Tuning a minibinder against phosphoribosylglycinamide formyltransferase

The target is a phosphoribosylglycinamide formyltransferase from Actinomycetota, or possibly one domain of it: MEHGDLPAVPGAPVTARHPDPADPLPWLREICLSLPEVTEKLSHGSPSWFVRRMFVSYADHHHGHPHRAFWCAAPPGVQSELVAEDPARFFRPAYVGHRGWLGVVLDGTGPDAADRDEITEIVTDAWRCVAPARLTARLER

The starting design is a 74-residue minibinder: MSPATRELLRQEARELYEDLKERNINFKEAIDEAIDFSFENFLDEVEEANGGTDGVTREDFRRYMYEVYGEDLQ

Backbone model:
């Protein structure tokens, strides 16, 4: 029971089972944990996902304006292409951006199937960048 | 660590420091977090080049970062 004593009521207009668009972390976590051998650890207080090595970190600590985002590994050239195509949604993150990591803004991203499919593709590509070959062969069907 | 690995480390420290400068991120405030994100990615590069970590430690990474920072200030 969050914030209230009231259980979910059948007549309630919003089901608690769907991610709140204002809080992207639960559904980002679900996407990351759906991939083979992924574990979650905190990195400086931020949930981060590993297949031995980090491939996604939930990051909302840029100096300046707070944005909910994640940083992820990305295939060669992808950071430059996506940032050029849509700089409102994609950016070069601090610390690891020079290595081609991609920043993805989650503010305004909802649980819509199209948004979720796009984020799943990005996260899966990040996982491929760091996963051992035996695991990537499982996903290349 | 080998001279080749040391050059990779120095190069990485310069790249990271220049990124911090471009963003106006305070070096001393950011260094520990920067190492936590950057070090494992750097080790991946060393392992790929050498077949092992060549004994590189987080403290080596930190030391090279401070060396680059100090050169720019001095």
């Amino acid at each position: 029971m969050e914030h209230g004593d009231l259980p979910a009521v059948p007549g309630a207009p919003v089901t608690a089972r769907h991610p709140d668009p204002a809080d992207p972390l639960p559904w980002l976590r679900e996407i990351c944990l759906s991939l083979p051998e992924v574990t979650e650890k905190l990195s400086h207080g931020s949930p981060s996902w590993f297949v031995r090595r980090m491939f996604v970190s939930y990051a909302d600590h840029h100096h300046g304006h707070p944005h909910r985002a994640f940083w992820c590994a990305a295939p060669p050239g992808v950071q430059s292409e996506l940032v050029a195509e849509d700089p409102a949604r994609f950016f070069r993150p601090a610390y690891v951006g020079h290595r081609g990591w991609l920043g993805v803004v989650l503010d305004g991203t909802g649980p819509d199937a199209a948004d979720r499919d796009e984020i799943t593709e990005i996260v899966t590509d990040a996982w491929r960048c760091v996963a051992p070959a035996r695991l990537t062969a499982r996903l290349e069907r | 660590m080998s001279p080749a690995t040391r050059e990779l480390l120095r190069q990485e420290a310069r790249e990271l420091y220049e990124d911090l400068k471009e963003r106006n991120i305070n070096f001393k405030e950011a260094i520990d977090e920067a190492i936590d994100f950057s070090f494992e990615n750097f080790l991946d590069e060393v392992e790929e080049a050498n077949g092992g970590t060549d004994g590189v430690t987080r403290e080596d990474f930190r030391r090279y970062m401070y060396e680059v920072y100090g050169e720019d200030l001095q």

The binder lays two helices and their connecting loop against a site built mostly of target loops. Binder L16, L20, A30, E33, A34 and F37 gather around target Y95, and F37 also reaches target M54, S57, W71 and V96. Target histidines H44, H63 and H98 and arginines R53, R92 and R99 make up a more polar part of the site. All structures and shifts in binding described here are computed predictions, not experimental observations.

Trial 1 makes the change D19N in the starting design, the current lead. Binder D19, in helix 1, hydrogen-bonds to the backbone of target Y95. The variant's predicted grip is looser than before, so D19 stays. Asparagine keeps the hydrogen bond, which suggests that the cost lies in losing a negative charge beside an arginine-rich surface.

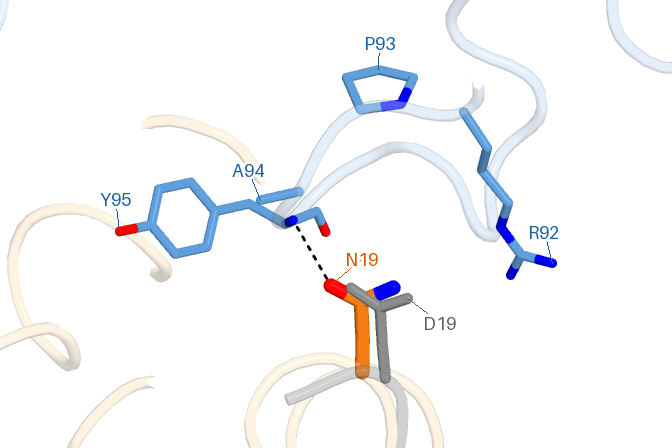
D19N beside target R92, P93, A94 and Y95, with the old side chain gray, the new one orange and target residues blue. In every panel, a dashed line is a polar contact in that particular model; some don't hold up in repeat predictions, and the text doesn't count them.

Trial 2 tries A30Y in helix 2, where the alanine rests against target Y95. Predicted affinity is higher, and the variant becomes the current lead. The tyrosine lies against target H63, while binder S38 loses its hydrogen bond to the target Y95 backbone. The ring probably helps by covering a histidine that alanine cannot reach.

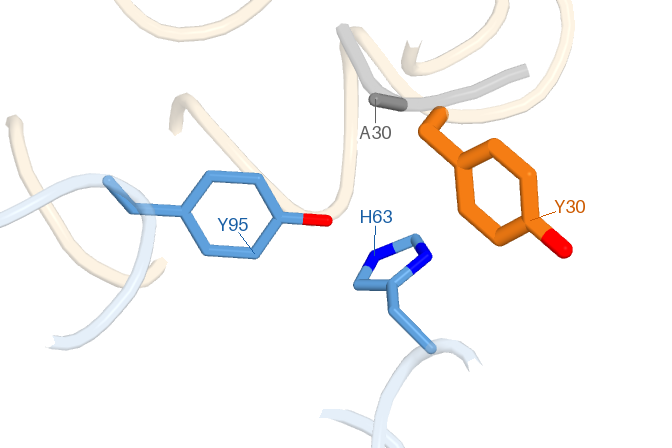
A30Y with target H63 and Y95.

Trial 3 tests A34H, at another helix 2 alanine touching target Y95. Applied to the current lead, it is predicted to strongly disfavor binding and is dropped. Histidine still meets Y95, but binder Y30 shifts from target H63 to Y95, and binder D19 loses its hydrogen bond. There seems to be room here only for a small side chain.

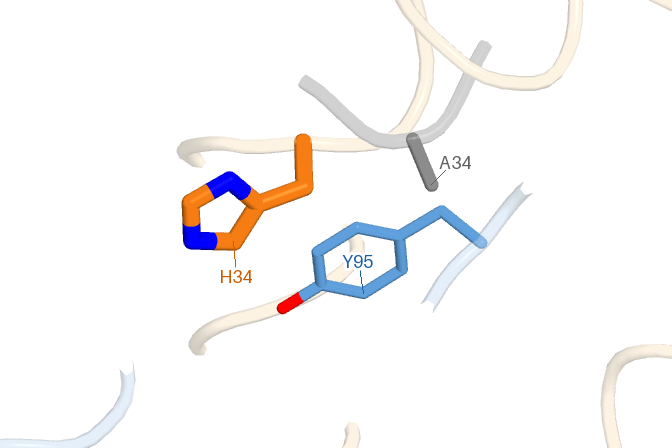
A34H with target Y95.

Trial 4 returns to D19N, now with Y30 in the binder. The aspartate again starts out bonded to the target Y95 backbone. The modelled grip is looser, and D19 is kept. The hydrogen bond once more survives, pointing to charge as the likely difference.

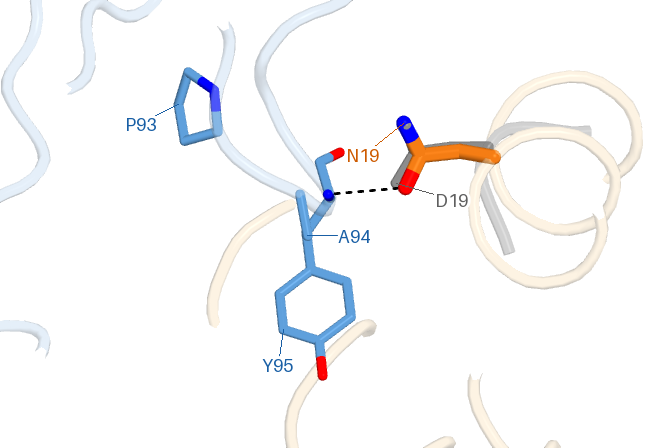
D19N with target P93, A94 and Y95.

Trial 5 combines I25T in the loop with Y30L in helix 2. Both old residues touch target H63. Computed affinity is far lower than the current lead's, and the pair is discarded. Leucine still reaches H63, whereas threonine has no lasting contact with the target. Poorer nonpolar coverage of this histidine is a plausible cause, though either change could be responsible.

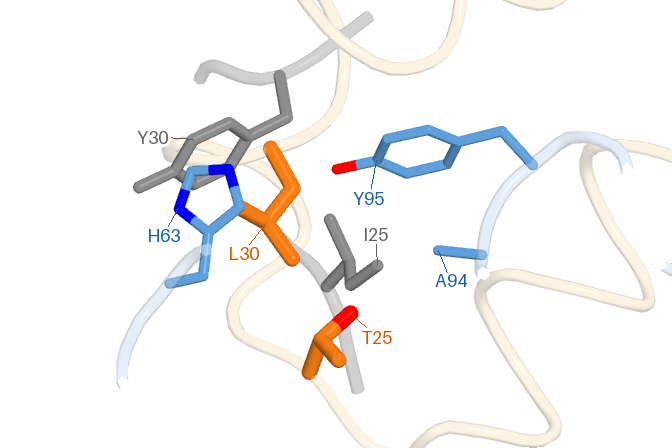
I25T and Y30L with target H63, A94 and Y95.

Trial 6 makes D19E, lengthening the acid that bonds to the target Y95 backbone. The change is predicted to disfavor binding and is not kept. Glutamate trades that bond for a salt bridge to target R92 and contact with A94. Taken with D19N, this suggests that the position needs both aspartate's charge and its short reach.

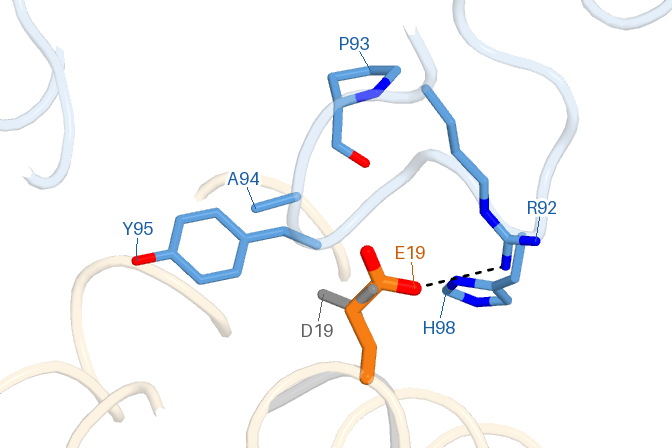
D19E with target R92, A94 and Y95.

Trial 7 pairs Y30V with F37Y in helix 2. Binder Y30 touches target H63, and F37 sits among target M54, S57, W71 and Y95. The expected grip is looser, so the current lead stands. Y37 keeps those neighbors and adds a hydrogen bond to S57, but V30 touches Y95 instead of H63, and binder D19 loses its hydrogen bond. Uncovering H63 or burying a hydroxyl could each carry a cost.

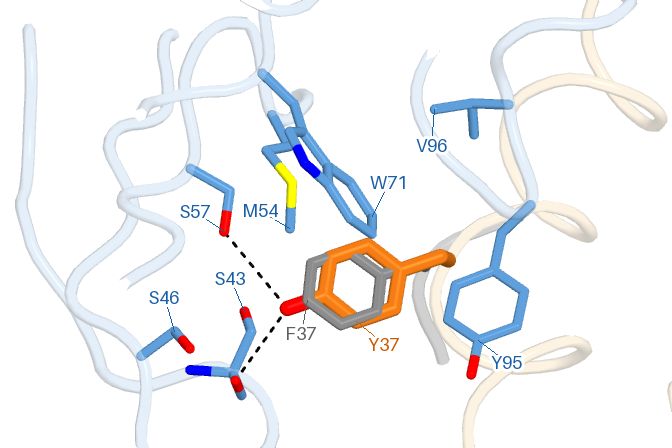
F37Y with target M54, S57, W71 and Y95.

Trial 8 introduces D44R in helix 2, where the aspartate forms salt bridges with target R52 and R53. Predicted affinity is similar to the current lead's, and D44 remains. The arginine lies against R53 despite their like charges and hydrogen-bonds to the backbone of target C129. That bond may offset the lost bridges, or the bridges may contribute little.

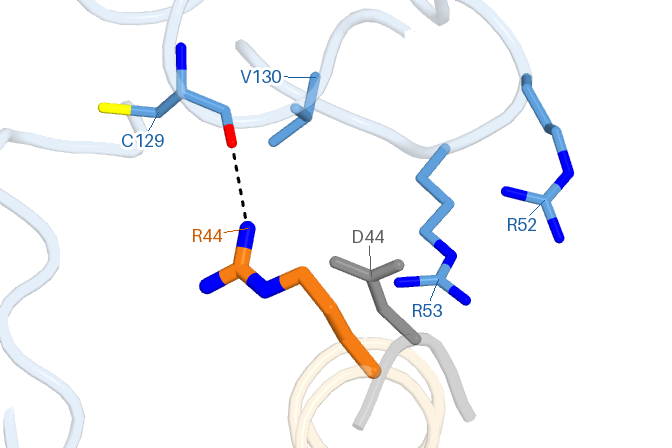
D44R with target R52, R53, C129 and V130.

Trial 9 joins R23W in helix 1 with E33S in helix 2. Binder R23 bonds to the backbone of target R92 and P93 and touches A94. Binder E33 rests on target H44 and Y95 and hydrogen-bonds to H62, H63 and Y95. Together the changes are predicted to strongly disfavor binding, and both are dropped. Tryptophan spreads over target H65, F91, P93 and A94, while serine bonds to H44 in place of glutamate's partners. Losing the glutamate's network may outweigh the added surface, although the bulky ring could itself be disruptive.

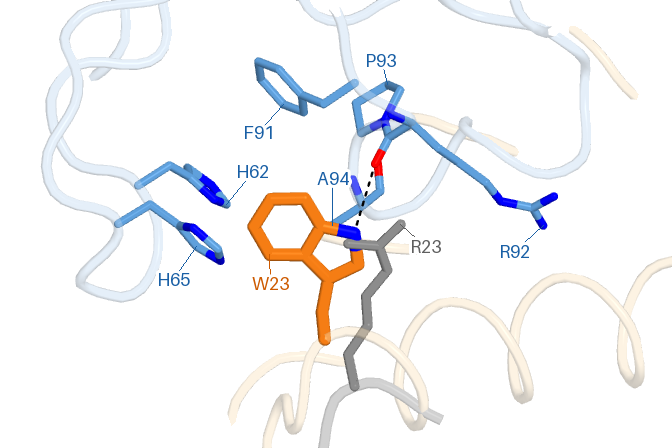
R23W with target H65, F91, R92, P93 and A94.

Trial 10 makes L20G in helix 1 and D36Y in helix 2. The leucine leans on target Y95, and the aspartate hydrogen-bonds to target H44. The modelled grip is looser, and neither change is kept. Tyrosine contacts target S43, H44 and M54 and bonds to S48, but glycine makes no stable contact. Glycine also tends to destabilize helices, so it may cancel whatever the tyrosine offers.

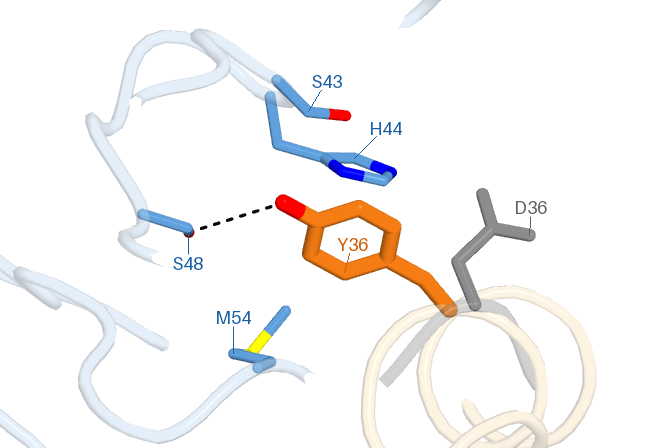
D36Y with target S43, H44, S48 and M54.

Trial 11 combines R23H with N41E. Binder R23 makes its backbone bonds close to the positive charge of target R92, and binder N41, in helix 2, hydrogen-bonds to target R99. Computed affinity is higher, and this variant becomes the current lead. Histidine keeps the R92 backbone bond without the like-charge pairing. Glutamate forms salt bridges with target R53 and R99 and a hydrogen bond with W101. Both changes plausibly suit a positively charged surface.

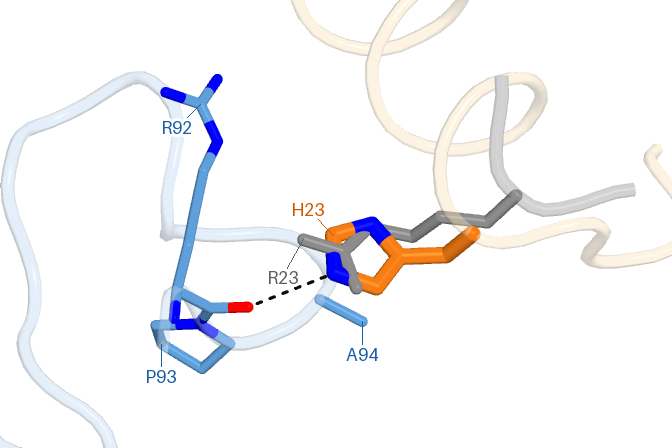
R23H with target R92, P93 and A94.

Trial 12 applies E41N alone, replacing the glutamate that engages target R53, R99 and W101. The reversal is predicted to disfavor binding, so E41 stays. Asparagine holds only R99, and binder D44 loses its bridge to target R52. This isolates a benefit from E41, probably its pairing with the arginines, but leaves the separate value of binder H23 unknown.

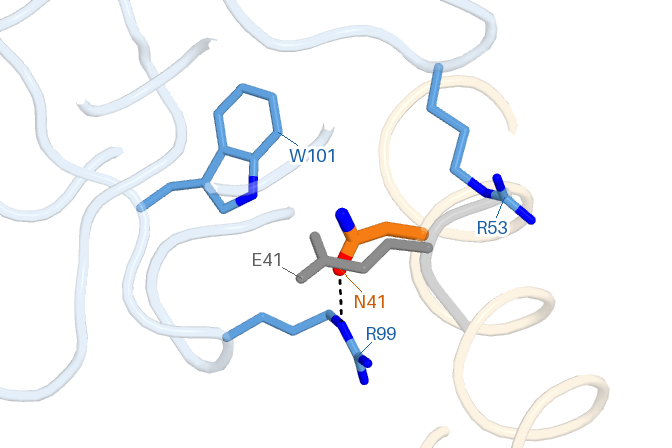
E41N with target R53, R99 and W101.

Trial 13 makes S38V and E40D, both in helix 2. The serine only grazes target Y95 and V96, and the glutamate lies against target R53. The predicted grip is tighter than before, and both changes join the current lead. Valine settles against V96, while aspartate keeps the R53 contact. The new nonpolar contact is an appealing explanation, but neither change is tested alone.

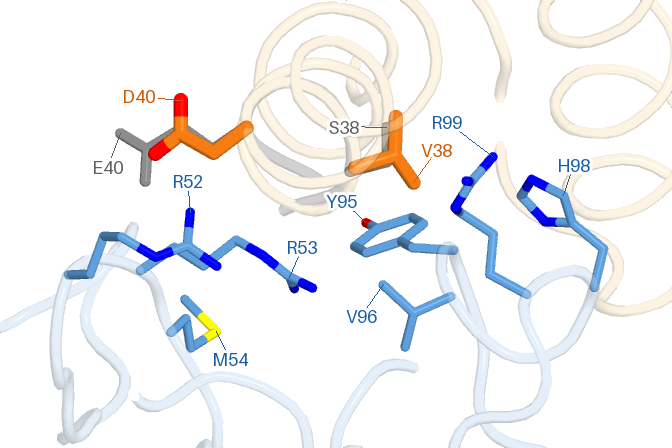
S38V and E40D with target R53, Y95 and V96.

Trial 14 tries I25P in the loop, where isoleucine now touches target H63 and Y95. Predicted affinity is far below the current lead's, and I25 is retained. Proline finds no steady partner, binder L16 leaves target Y95, and binder D19 loses its bond to that residue's backbone. Proline's rigid ring may reshape the loop and displace helix 1.

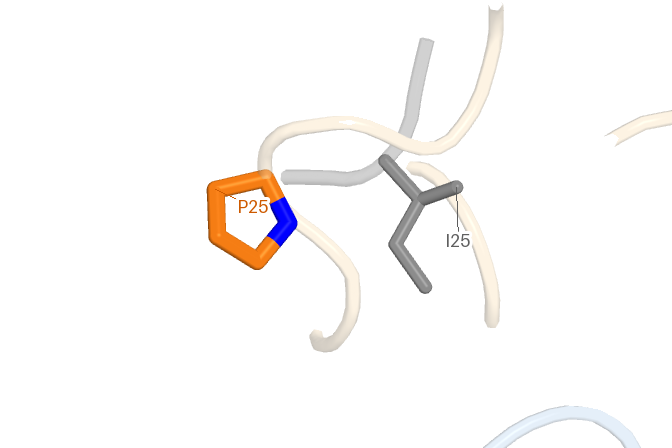
I25P, with the old binder overlaid on the new pose and no target residue near enough to draw.

Trial 15 pairs I25Y with D44E. The isoleucine contacts target H63 and Y95, and the aspartate bridges to target R52 and R53. Applied to the current lead, the pair is expected to disfavor binding and is set aside. Both new residues keep those partners, and tyrosine adds target A94, but binder H23 loses its bond to the target R92 backbone. Crowding by the larger ring is possible, though the contacts do not settle the cause.

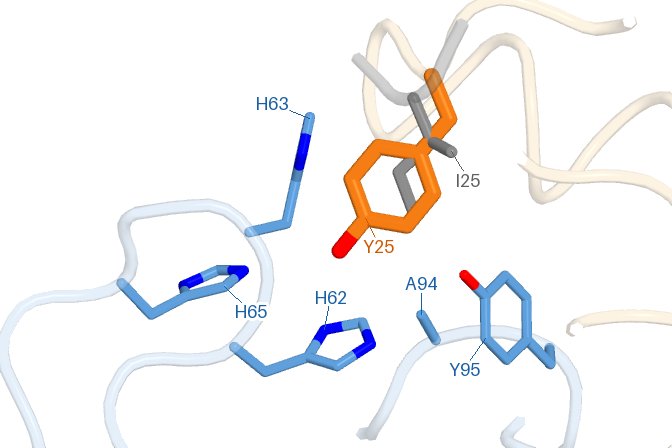
I25Y with target H63, A94 and Y95.

Trial 16 makes D32S and D36P in helix 2. Binder D32 just brushes target H44, while D36 rests on it and hydrogen-bonds to it. The computed grip is far looser, and the pair is rejected. No reliable bound arrangement emerges, so new contacts cannot be assigned. Proline lacks the backbone hydrogen that a helix needs, making it the likelier culprit.

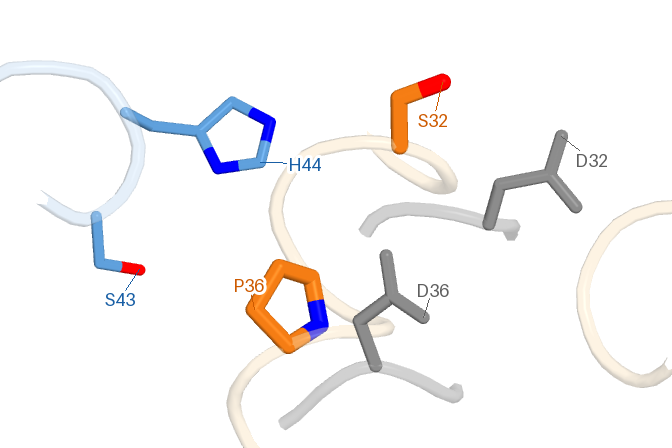
D32S and D36P with target S43 and H44.

Trial 17 tests E33P, where the glutamate touches target H44 and Y95 and hydrogen-bonds to H62 and Y95. Predicted affinity is far lower than the current lead's, so E33 stays. Proline keeps only the H44 contact. The lost hydrogen bonds and strain in helix 2 probably both contribute.

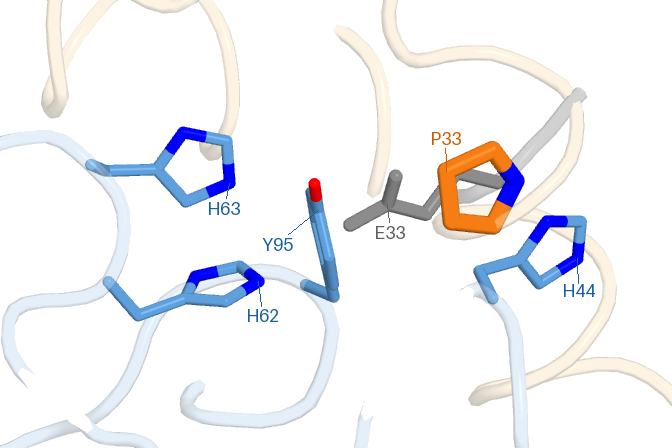
E33P with target H44, H62, H63 and Y95.

The best design is the one from trial 13, carrying R23H, A30Y, S38V, E40D and N41E. It is predicted to bind far better than the start, and its interface is modelled with confidence. Its sequence is: MSPATRELLRQEARELYEDLKEHNINFKEYIDEAIDFVFDEFLDEVEEANGGTDGVTREDFRRYMYEVYGEDLQ

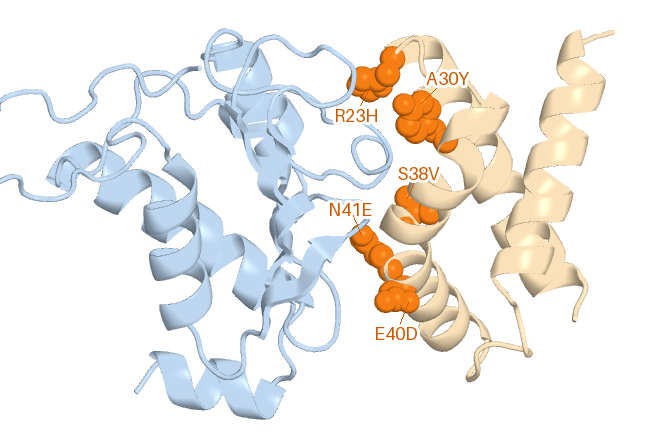
The final complex, with the target pale blue, the binder pale orange and side chains that differ from the start as orange spheres.

The predictions favor a binder that closely surrounds target Y95, with nonpolar L16, L20, I25 and F37 and a small residue at position 34. They favor tyrosine at binder position 30 against target H63, and a short acid at 19 to reach the Y95 backbone. The best design also keeps binder E33 bonded to target H62 and Y95, and binder D36 bonded to target H44.

Toward the target's arginines, the predictions favor acidic side chains, most clearly glutamate at binder position 41, while position 44 tolerates a charge reversal. Binder H23, V38 and D40 have support only as members of paired changes. The things to avoid are bulk at 34, replacing the loop isoleucine, and proline within helix 2. Extra contacts gained at the expense of existing packing or hydrogen bonds are no guarantee of better predicted binding.